The binder covers a pocket lined with aromatic and aliphatic side chains, along with the neighboring helices, on a SnoaL-like domain-containing protein from Pseudomonadota.

Target sequence: MSEDNLPSPLRALKDRIEIQDVICAVTLHSDLDEPEAALALYKPGAVIDYSAVSGPESANIPVEDHRKNLAAFLPGFDKRQHQTTNFEIRVNGDEAVSRAQVRAIHTLDGEVWLVHGTYHHRLARTEQGWRITYQRADMLHQEGAHLPAVARQRVSDRAAA

Starting 65-residue minibinder: SVDLDNNDPIIKRLKRILLAAVRKFGGDKKKVLAELKKIMAKDMTEDQKKKLVALFKINYFHIPF

Predicted structure:
């Protein structure tokens, strides 16, 4: 048995806290109109999986395409708020997996797009801290599901002026 | 390839058709597609059908939350 391979309890706690902070910071930065700060929490080459919502062609979205889509989408809403809770986190050395629950609202002219979902993440430890390598979002419930199209049209209309 | 020029009056019209279907069926992808197929079968050129399908795909490809 080698004592050199035993992580300290403090290191394990710190890893768990940092992983939660990274996952929550993505949506917090997005909600606060800080898209570059949100995207900086993904490792280059990270993959986004929205196939549960959008179908199988959306299973392997490069983070670079995700960046372009967010710019065409999020500014069309008036306000946004995400709340992520009920974390399950497992750390194995320099890699981690997480499951969590999310509630999100986006408002547009007094209407609300409400989402209840489940996030799945894979993360890796880097020189800059923990970073997301994979993100999946599964839909549990939504209301106002027409509003994403309205938001996208709003952004498109502003660009065409 | 499909040209989706936002300033093209045809594209503007097709976007309104898509948005109306989305509003009518609460964003339900299957119901919206079924409605668009009815509209395309009735009075559209092949070029307009391609453009409407492309707009539908863009709308539903990635809806992050």
């Amino acid at each position: 048995m080698s004592e050199d391979n035993l992580p300290s309890p403090l290191r394990a706690l710190k890893d768990r806290i940092e992983i939660q902070d990274v996952i929550c910071a993505v949506t917090l930065h997005s909600d606060l109109d800080e898209p570059e700060a949100a995207l900086a929490l993904y490792k280059p080459g990270a993959v986004i999986d929205y196939s549960a919502v959008s179908g199988p062609e959306s299973a392997n979205i490069p983070v670079e395409d995700h960046r372009k889509n967010l710019a065409a989408f999020l500014p069309g809403f008036d306000k946004r708020q995400h709340q992520t809770t009920n974390f399950e986190i497992r750390v194995n050395g320099d890699e981690a997996v997480s499951r969590a629950q999310v509630r999100a609202i986006h408002t547009l002219d007094g209407e609300v797009w409400l989402v209840h979902g489940t996030y799945h993440h894979r993360l890796a430890r880097t020189e800059q801290g923990w970073r997301i390598t994979y993100q999946r979002a599964d839909m549990l419930h939504q209301e106002g599901a027409h509003l994403p199209a309205v938001a996208r049209q709003r952004v498109s209309d502003r660009a065409a002026a | 390839s499909v040209d989706l020029d936002n300033n093209d009056p045809i594209i503007k019209r097709l976007k309104r058709i898509l948005l109306a279907a989305v509003r009518k069926f609460g964003g339900d992808k299957k119901k919206v597609l079924a409605e668009l197929k009815k509209i395309m079968a009735k009075d559209m050129t092949e070029d307009q059908k391609k453009k409407l399908v492309a707009l539908f795909k863009i709308n539903y490809f990635h809806i992050p939350f």

Every structure and binding outcome here comes from computation, not experiment. Each variant is made from the running best, and its mutations are dropped unless it takes over. Mutated residues belong to the binder, and the partners they touch belong to the target.

## Position 65

The binder's terminal Phe65 sits among Tyr50, Val102, Trp113 and other pocket residues. What does Phe65 to Met do?

Predicted binding is weaker. Methionine keeps the backbone hydrogen bonds and adds one to His82, but loses packing against the pocket's aromatic residues, which probably favor a broad ring.

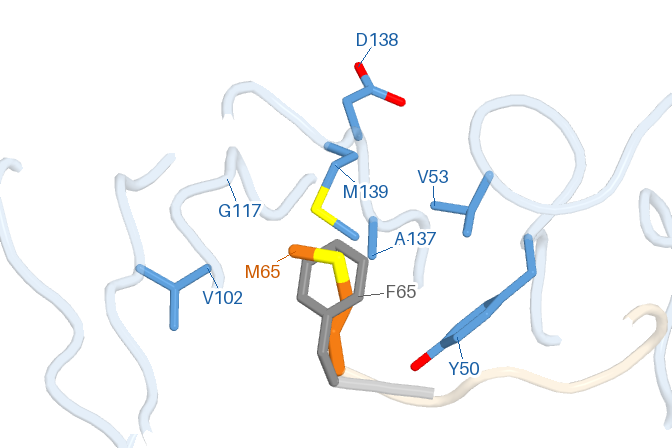
Phe65 to Met (old side chain gray, new orange), with target residues including Tyr50, Val102 and Met139 in blue. The close-ups each come from a single predicted structure, whose polar contacts are dashed; the discussion ignores those that don't recur across predictions.

## Positions 7 and 61

Loop residue Asn7 grazes Ala160, while Phe61 in helix 3 lies against target Glu57 and Ile61. How do Asn7 to Lys and Phe61 to Tyr fare?

The variant ranks higher and becomes the running best. Tyrosine retains that packing and hydrogen-bonds to target Asp65, a plausible benefit of its hydroxyl, though neither mutation is tested alone.

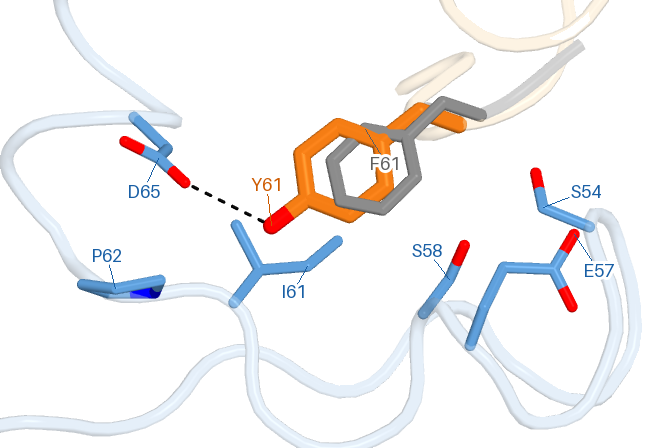
Phe61 to Tyr beside target Glu57, Ile61 and Asp65.

## Positions 7 and 63

Lys7 brushes Ala160, and Ile63 in the binder's tail contacts Phe73, Trp113 and Pro148. What follows from Lys7 to Ile with Ile63 to Thr?

The modelled interaction gets stronger, and both carry forward. Ile7 has no stable partner. Thr63 still meets Phe73 and Pro148 and hydrogen-bonds to Arg152, so a partly polar side chain may suit this mixed surface.

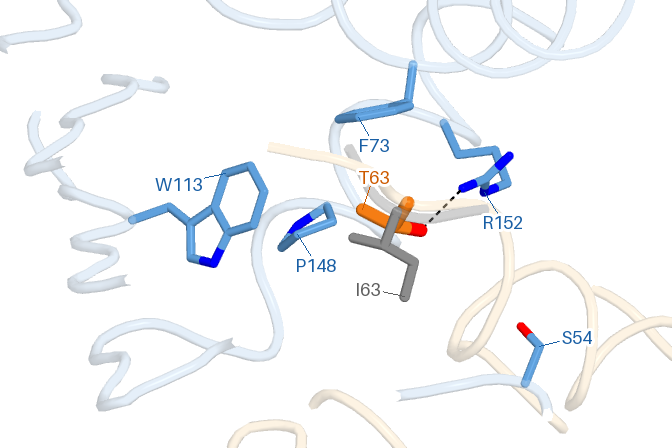
Ile63 to Thr near target Phe73, Pro148 and Arg152.

## Position 64

Pro64 in the tail nestles against Tyr50, His66, Leu70 and Phe73. How does Pro64 to Ala compare?

It ranks far lower. Alanine reaches only Tyr50, suggesting that proline's ring supplies useful packing or stiffness in this design.

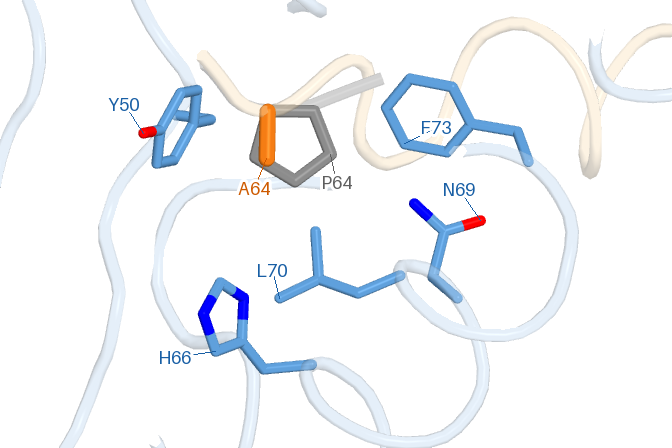
Pro64 to Ala with target Tyr50, His66, Leu70 and Phe73.

## Positions 19 and 29

Leu19 in helix 1 rests on Ala149, Val150 and Gln153; Lys29 in helix 2 has no lasting contact. What about Leu19 to Phe with Lys29 to Arg?

Predicted binding is much weaker. Phe19 lies against Arg152, Gln153 and Ser156, while Arg29 stays unengaged. The bulky ring may shift how helix 1 sits.

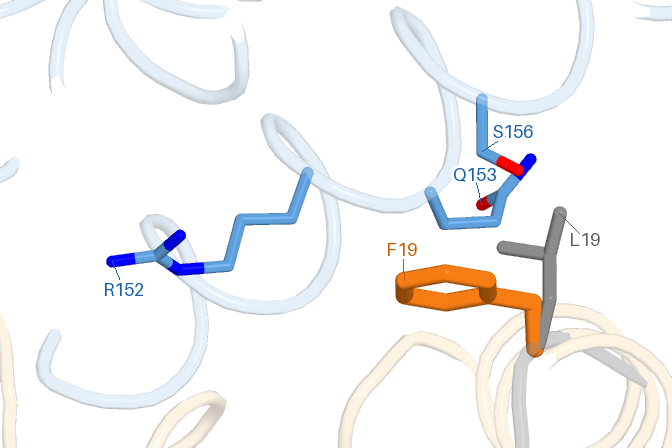
Leu19 to Phe near target Arg152, Gln153 and Ser156, with the old binder overlaid on the new pose.

## Positions 23 and 58

Arg23 in helix 1 skims Val150, and Ile58 in helix 3 leans on Arg152. What do Arg23 to Tyr and Ile58 to Phe bring?

They are expected to reduce affinity. Tyr23 meets His146 and Val150, but Phe58 trades Arg152 for Ala72 and binder Tyr61 loses Val53 and Ser54, perhaps because helix 3 is displaced.

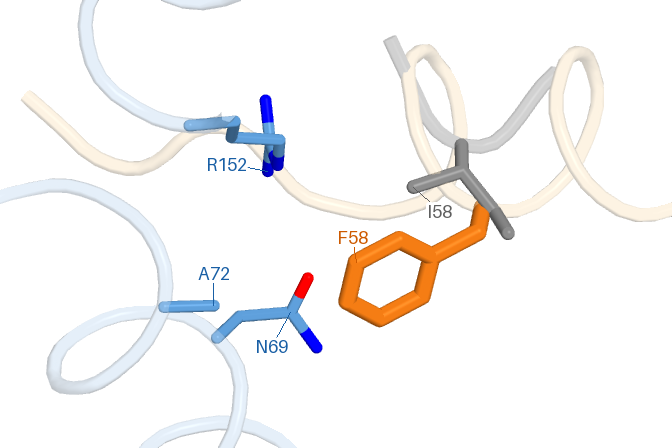
Ile58 to Phe among target Asn69, Ala72 and Arg152.

## Positions 7 and 64

Ile7 lacks a regular partner, and Pro64 still touches Tyr50, His66, Leu70 and Phe73. What if Ile7 to Lys accompanies Pro64 to Ala?

This variant ranks higher and takes over as the running best. Ala64 again touches only Tyr50, and Lys7 makes no stable contact. Only position 7 separates this from the earlier alanine variant, and the contacts do not explain the reversal.

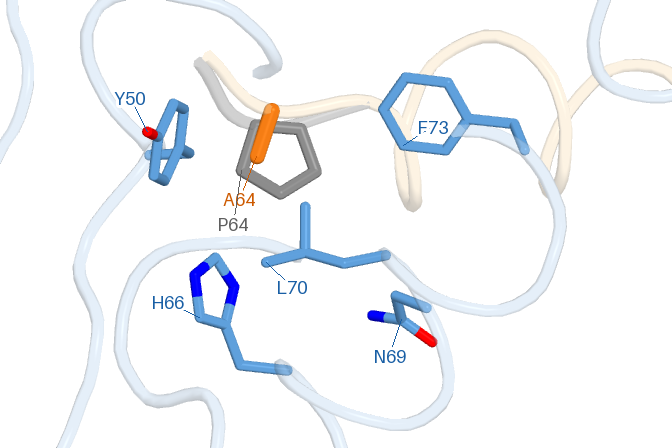
Pro64 to Ala beside target Tyr50, His66 and Phe73.

## Positions 22 and 57

Val22 in helix 1 contacts His146 and Ala149; Lys57 in helix 3 grazes target Glu57. How do Val22 to Leu and Lys57 to Arg fare?

The modelled interaction gets much weaker. Arg57 remains peripheral, while binder Leu22 and Leu19 both lose Ala149. The longer leucine may hold the helices apart.

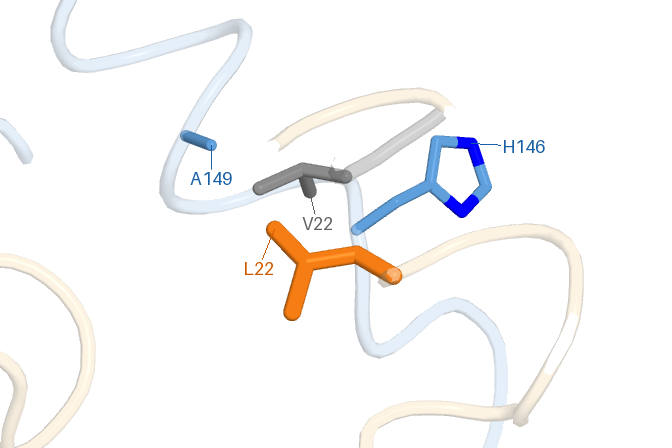
Val22 to Leu against target His146 and Ala149.

## Positions 19 and 63

Leu19 covers Ala149, Val150 and Gln153, while Thr63 touches Phe73, Trp113, Pro148 and Arg152. What comes of Leu19 to Thr with Thr63 to Asp?

The pair ranks far lower, and the binder cannot be placed reliably. Lost hydrophobic surface and a charge beside aromatic rings are possible causes.

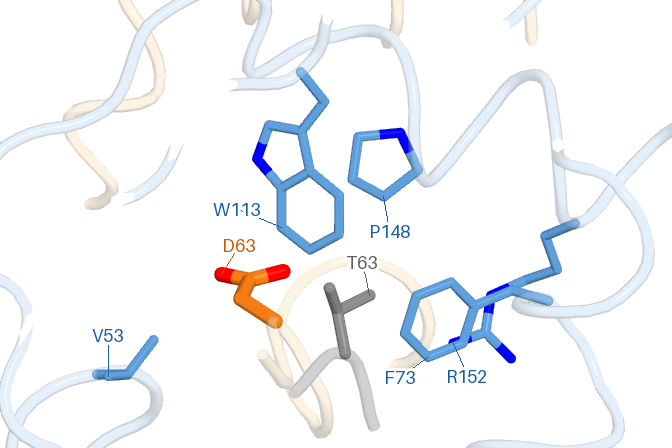
Thr63 to Asp with target Phe73, Trp113 and Arg152.

## Positions 19 and 60

Leu19 holds that same patch, and the backbone of Tyr60 in helix 3 hydrogen-bonds to Ser54. Where do Leu19 to Ile and Tyr60 to Arg lead?

They are predicted to diminish binding. Ile19 exchanges Gln153 for His146, and Arg60 adds a hydrogen bond to Val53's backbone. Binder Val22 loses Ala149 and binder His62 loses its hydrogen bond to Asn69, which may outweigh the gains.

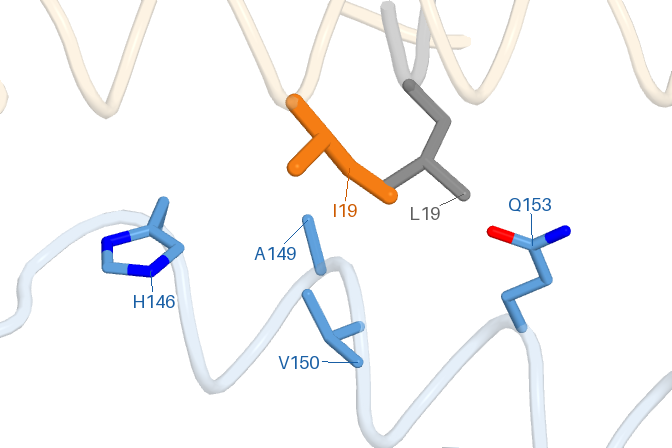
Leu19 to Ile near target His146, Ala149, Val150 and Gln153.

## Position 13

Arg13 in helix 1 has no persistent target contact. Does Arg13 to Ala matter?

Predicted binding is much weaker. Alanine is equally unengaged, yet binder His62 loses its hydrogen bond to Asn69 and binder Thr63 leaves Phe73. The effect appears indirect, and its cause is unclear.

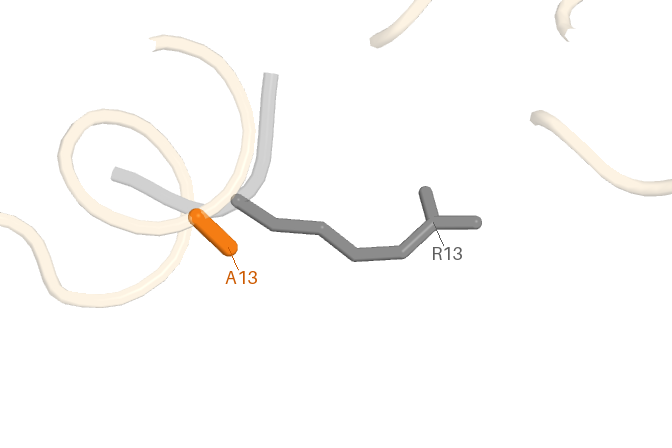
Arg13 to Ala, with no target residue close enough to draw.

## Positions 27 and 59

Gly27 in a loop brushes Ala145 and His146, and Asn59 in helix 3 rests on Ala149. What happens with Gly27 to Leu and Asn59 to Ser?

The variant ranks far lower, with no dependable bound structure. The loop may need glycine's flexibility, or serine may be too short, but neither idea can be checked.

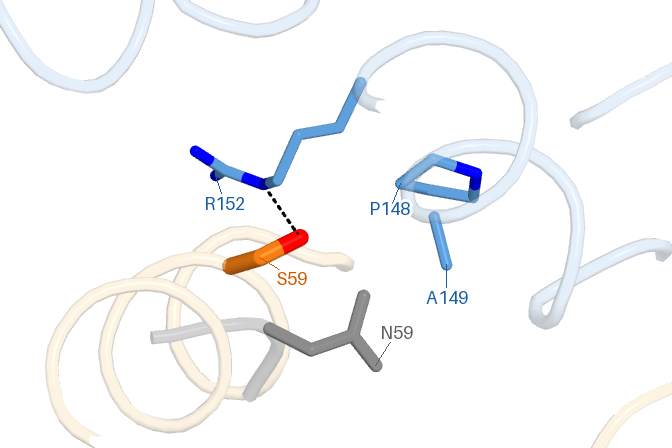
Asn59 to Ser near target Pro148, Ala149 and Arg152.

## Positions 64 and 65

Ala64 touches Tyr50, and Phe65 fills the pocket, its backbone hydrogen-bonded to Tyr50 and Tyr119. What of Ala64 to Gly with Phe65 to Leu?

Together they are expected to reduce affinity sharply. Gly64 makes only glancing contacts, and Leu65 loses both hydrogen bonds and much of the packing. A looser tail and an underfilled pocket could both contribute.

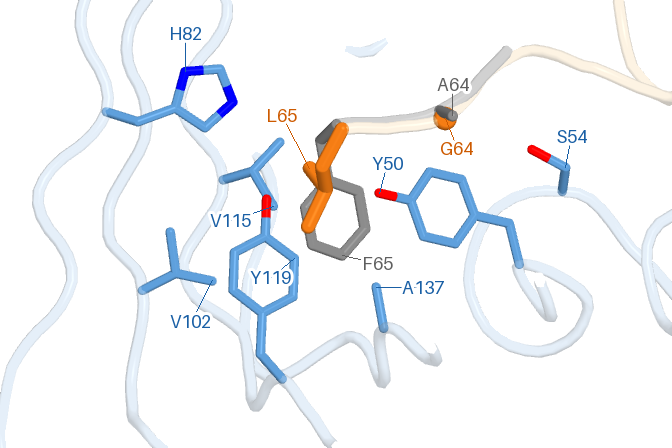
Ala64 to Gly and Phe65 to Leu among target Tyr50, Val115, Tyr119 and Ala137.

## Position 15

Lys15 in helix 1 hydrogen-bonds to Ser156. How does Lys15 to Gln compare?

It is predicted to boost binding and joins the running best. Glutamine keeps the Ser156 bond, and both packs against and hydrogen-bonds to Gln153. Its amide, a donor and an acceptor, probably suits these neutral polar partners.

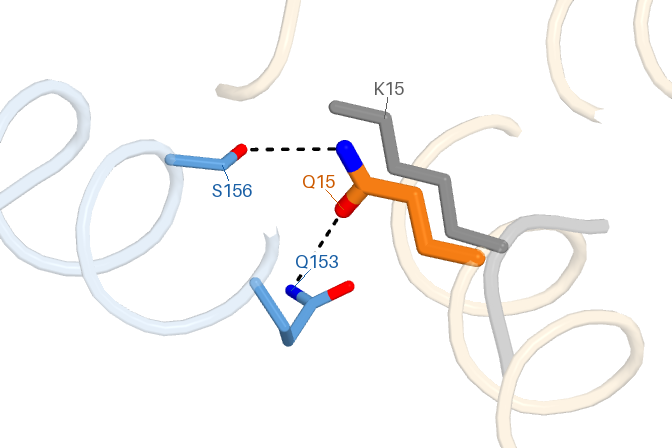
Lys15 to Gln beside target Gln153 and Ser156.

## Positions 22 and 29

Val22 sits on His146 and Ala149, while Lys29 now skims Ser54. What do Val22 to Leu and Lys29 to Arg do?

The modelled interaction gets far weaker. Arg29 settles against Ser54, but Leu22 again loses Ala149, and binder Gln15 loses Gln153. The repeat suggests leucine fits poorly, although it is never tested alone.

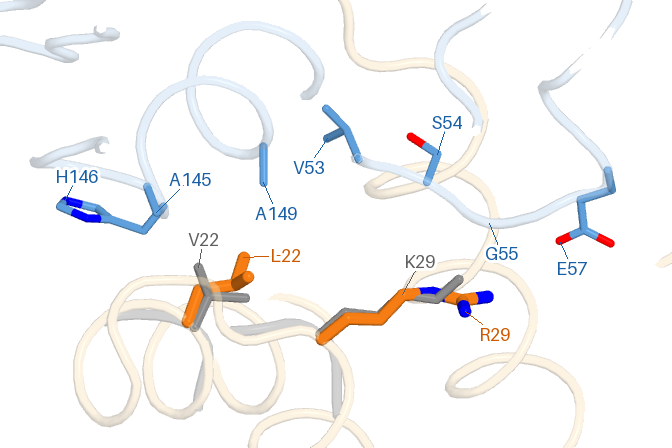
Val22 to Leu and Lys29 to Arg near target Ser54, His146 and Ala149, with the old binder overlaid on the new pose.

## Position 7

Lys7 now lies against Ala160. What is the effect of Lys7 to Tyr?

The variant ranks much lower. Tyrosine touches Ala159 and Ala160 and hydrogen-bonds to Ala159's backbone, but binder Asn6 loses Ala160 and its bond to Ser156's backbone. The ring may displace its neighbor, though that hardly explains so large a drop.

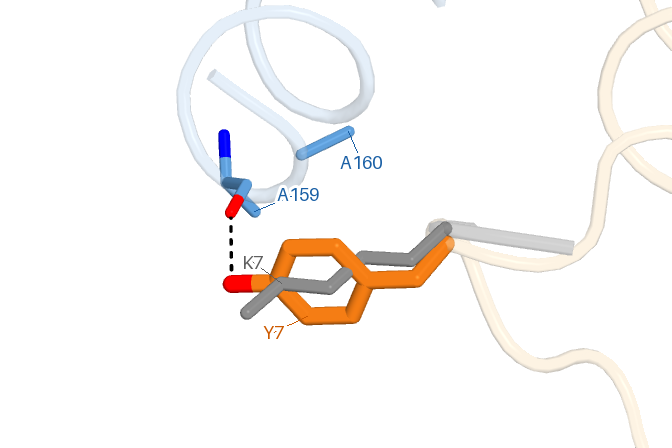
Lys7 to Tyr beside target Ala159 and Ala160.

## Positions 22 and 63

Val22 meets His146 and Ala149, and Thr63 contacts Phe73, Trp113, Pro148 and Arg152. How do Val22 to Asn and Thr63 to Gln fare?

Predicted binding is weaker. Asn22 hydrogen-bonds to His146's backbone but leaves Ala149, and Gln63 has only a backbone hydrogen bond to Ser54. Both sites may prefer compact, branched side chains.

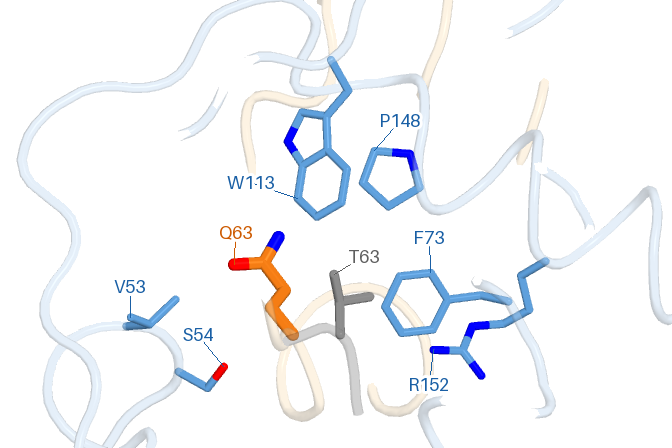
Thr63 to Gln with target Ser54, Phe73, Trp113 and Arg152.

## What the target wants

The overall best ranks far higher than the start. It carries Asn7 to Lys, Lys15 to Gln, Phe61 to Tyr, Ile63 to Thr and Pro64 to Ala.

Final sequence: SVDLDNKDPIIKRLQRILLAAVRKFGGDKKKVLAELKKIMAKDMTEDQKKKLVALFKINYYHTAF

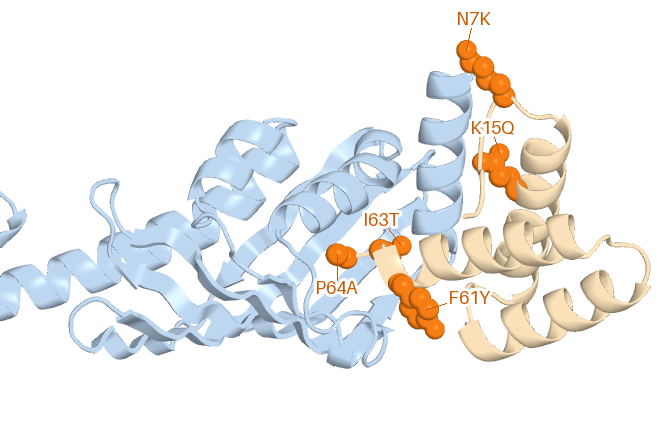
The final complex, with the target pale blue, the binder pale orange and side chains changed from the start as orange spheres.

The predictions favor a binder tail that puts Phe65's ring in the pocket, with its backbone bonded to target Tyr50 and Tyr119, and a compact Thr63 that combines packing with a hydrogen bond to target Arg152. On helix 1, they favor aliphatic Leu19 and Val22 around target Ala149, and Gln15's amide facing target Gln153 and Ser156. Binder Ile58 through His62 supply the helix 3 contacts. Several of these preferences rest on paired mutations and remain tentative.

Context matters too: binder Ala64 is favored alongside Lys7 but not Ile7, and Arg13 is worth keeping despite its lack of contacts. The predictions argue against Met or Leu at binder position 65 and Tyr at 7. Less directly, they discourage larger side chains at 19, 22 or 27, and Asp or Gln at 63.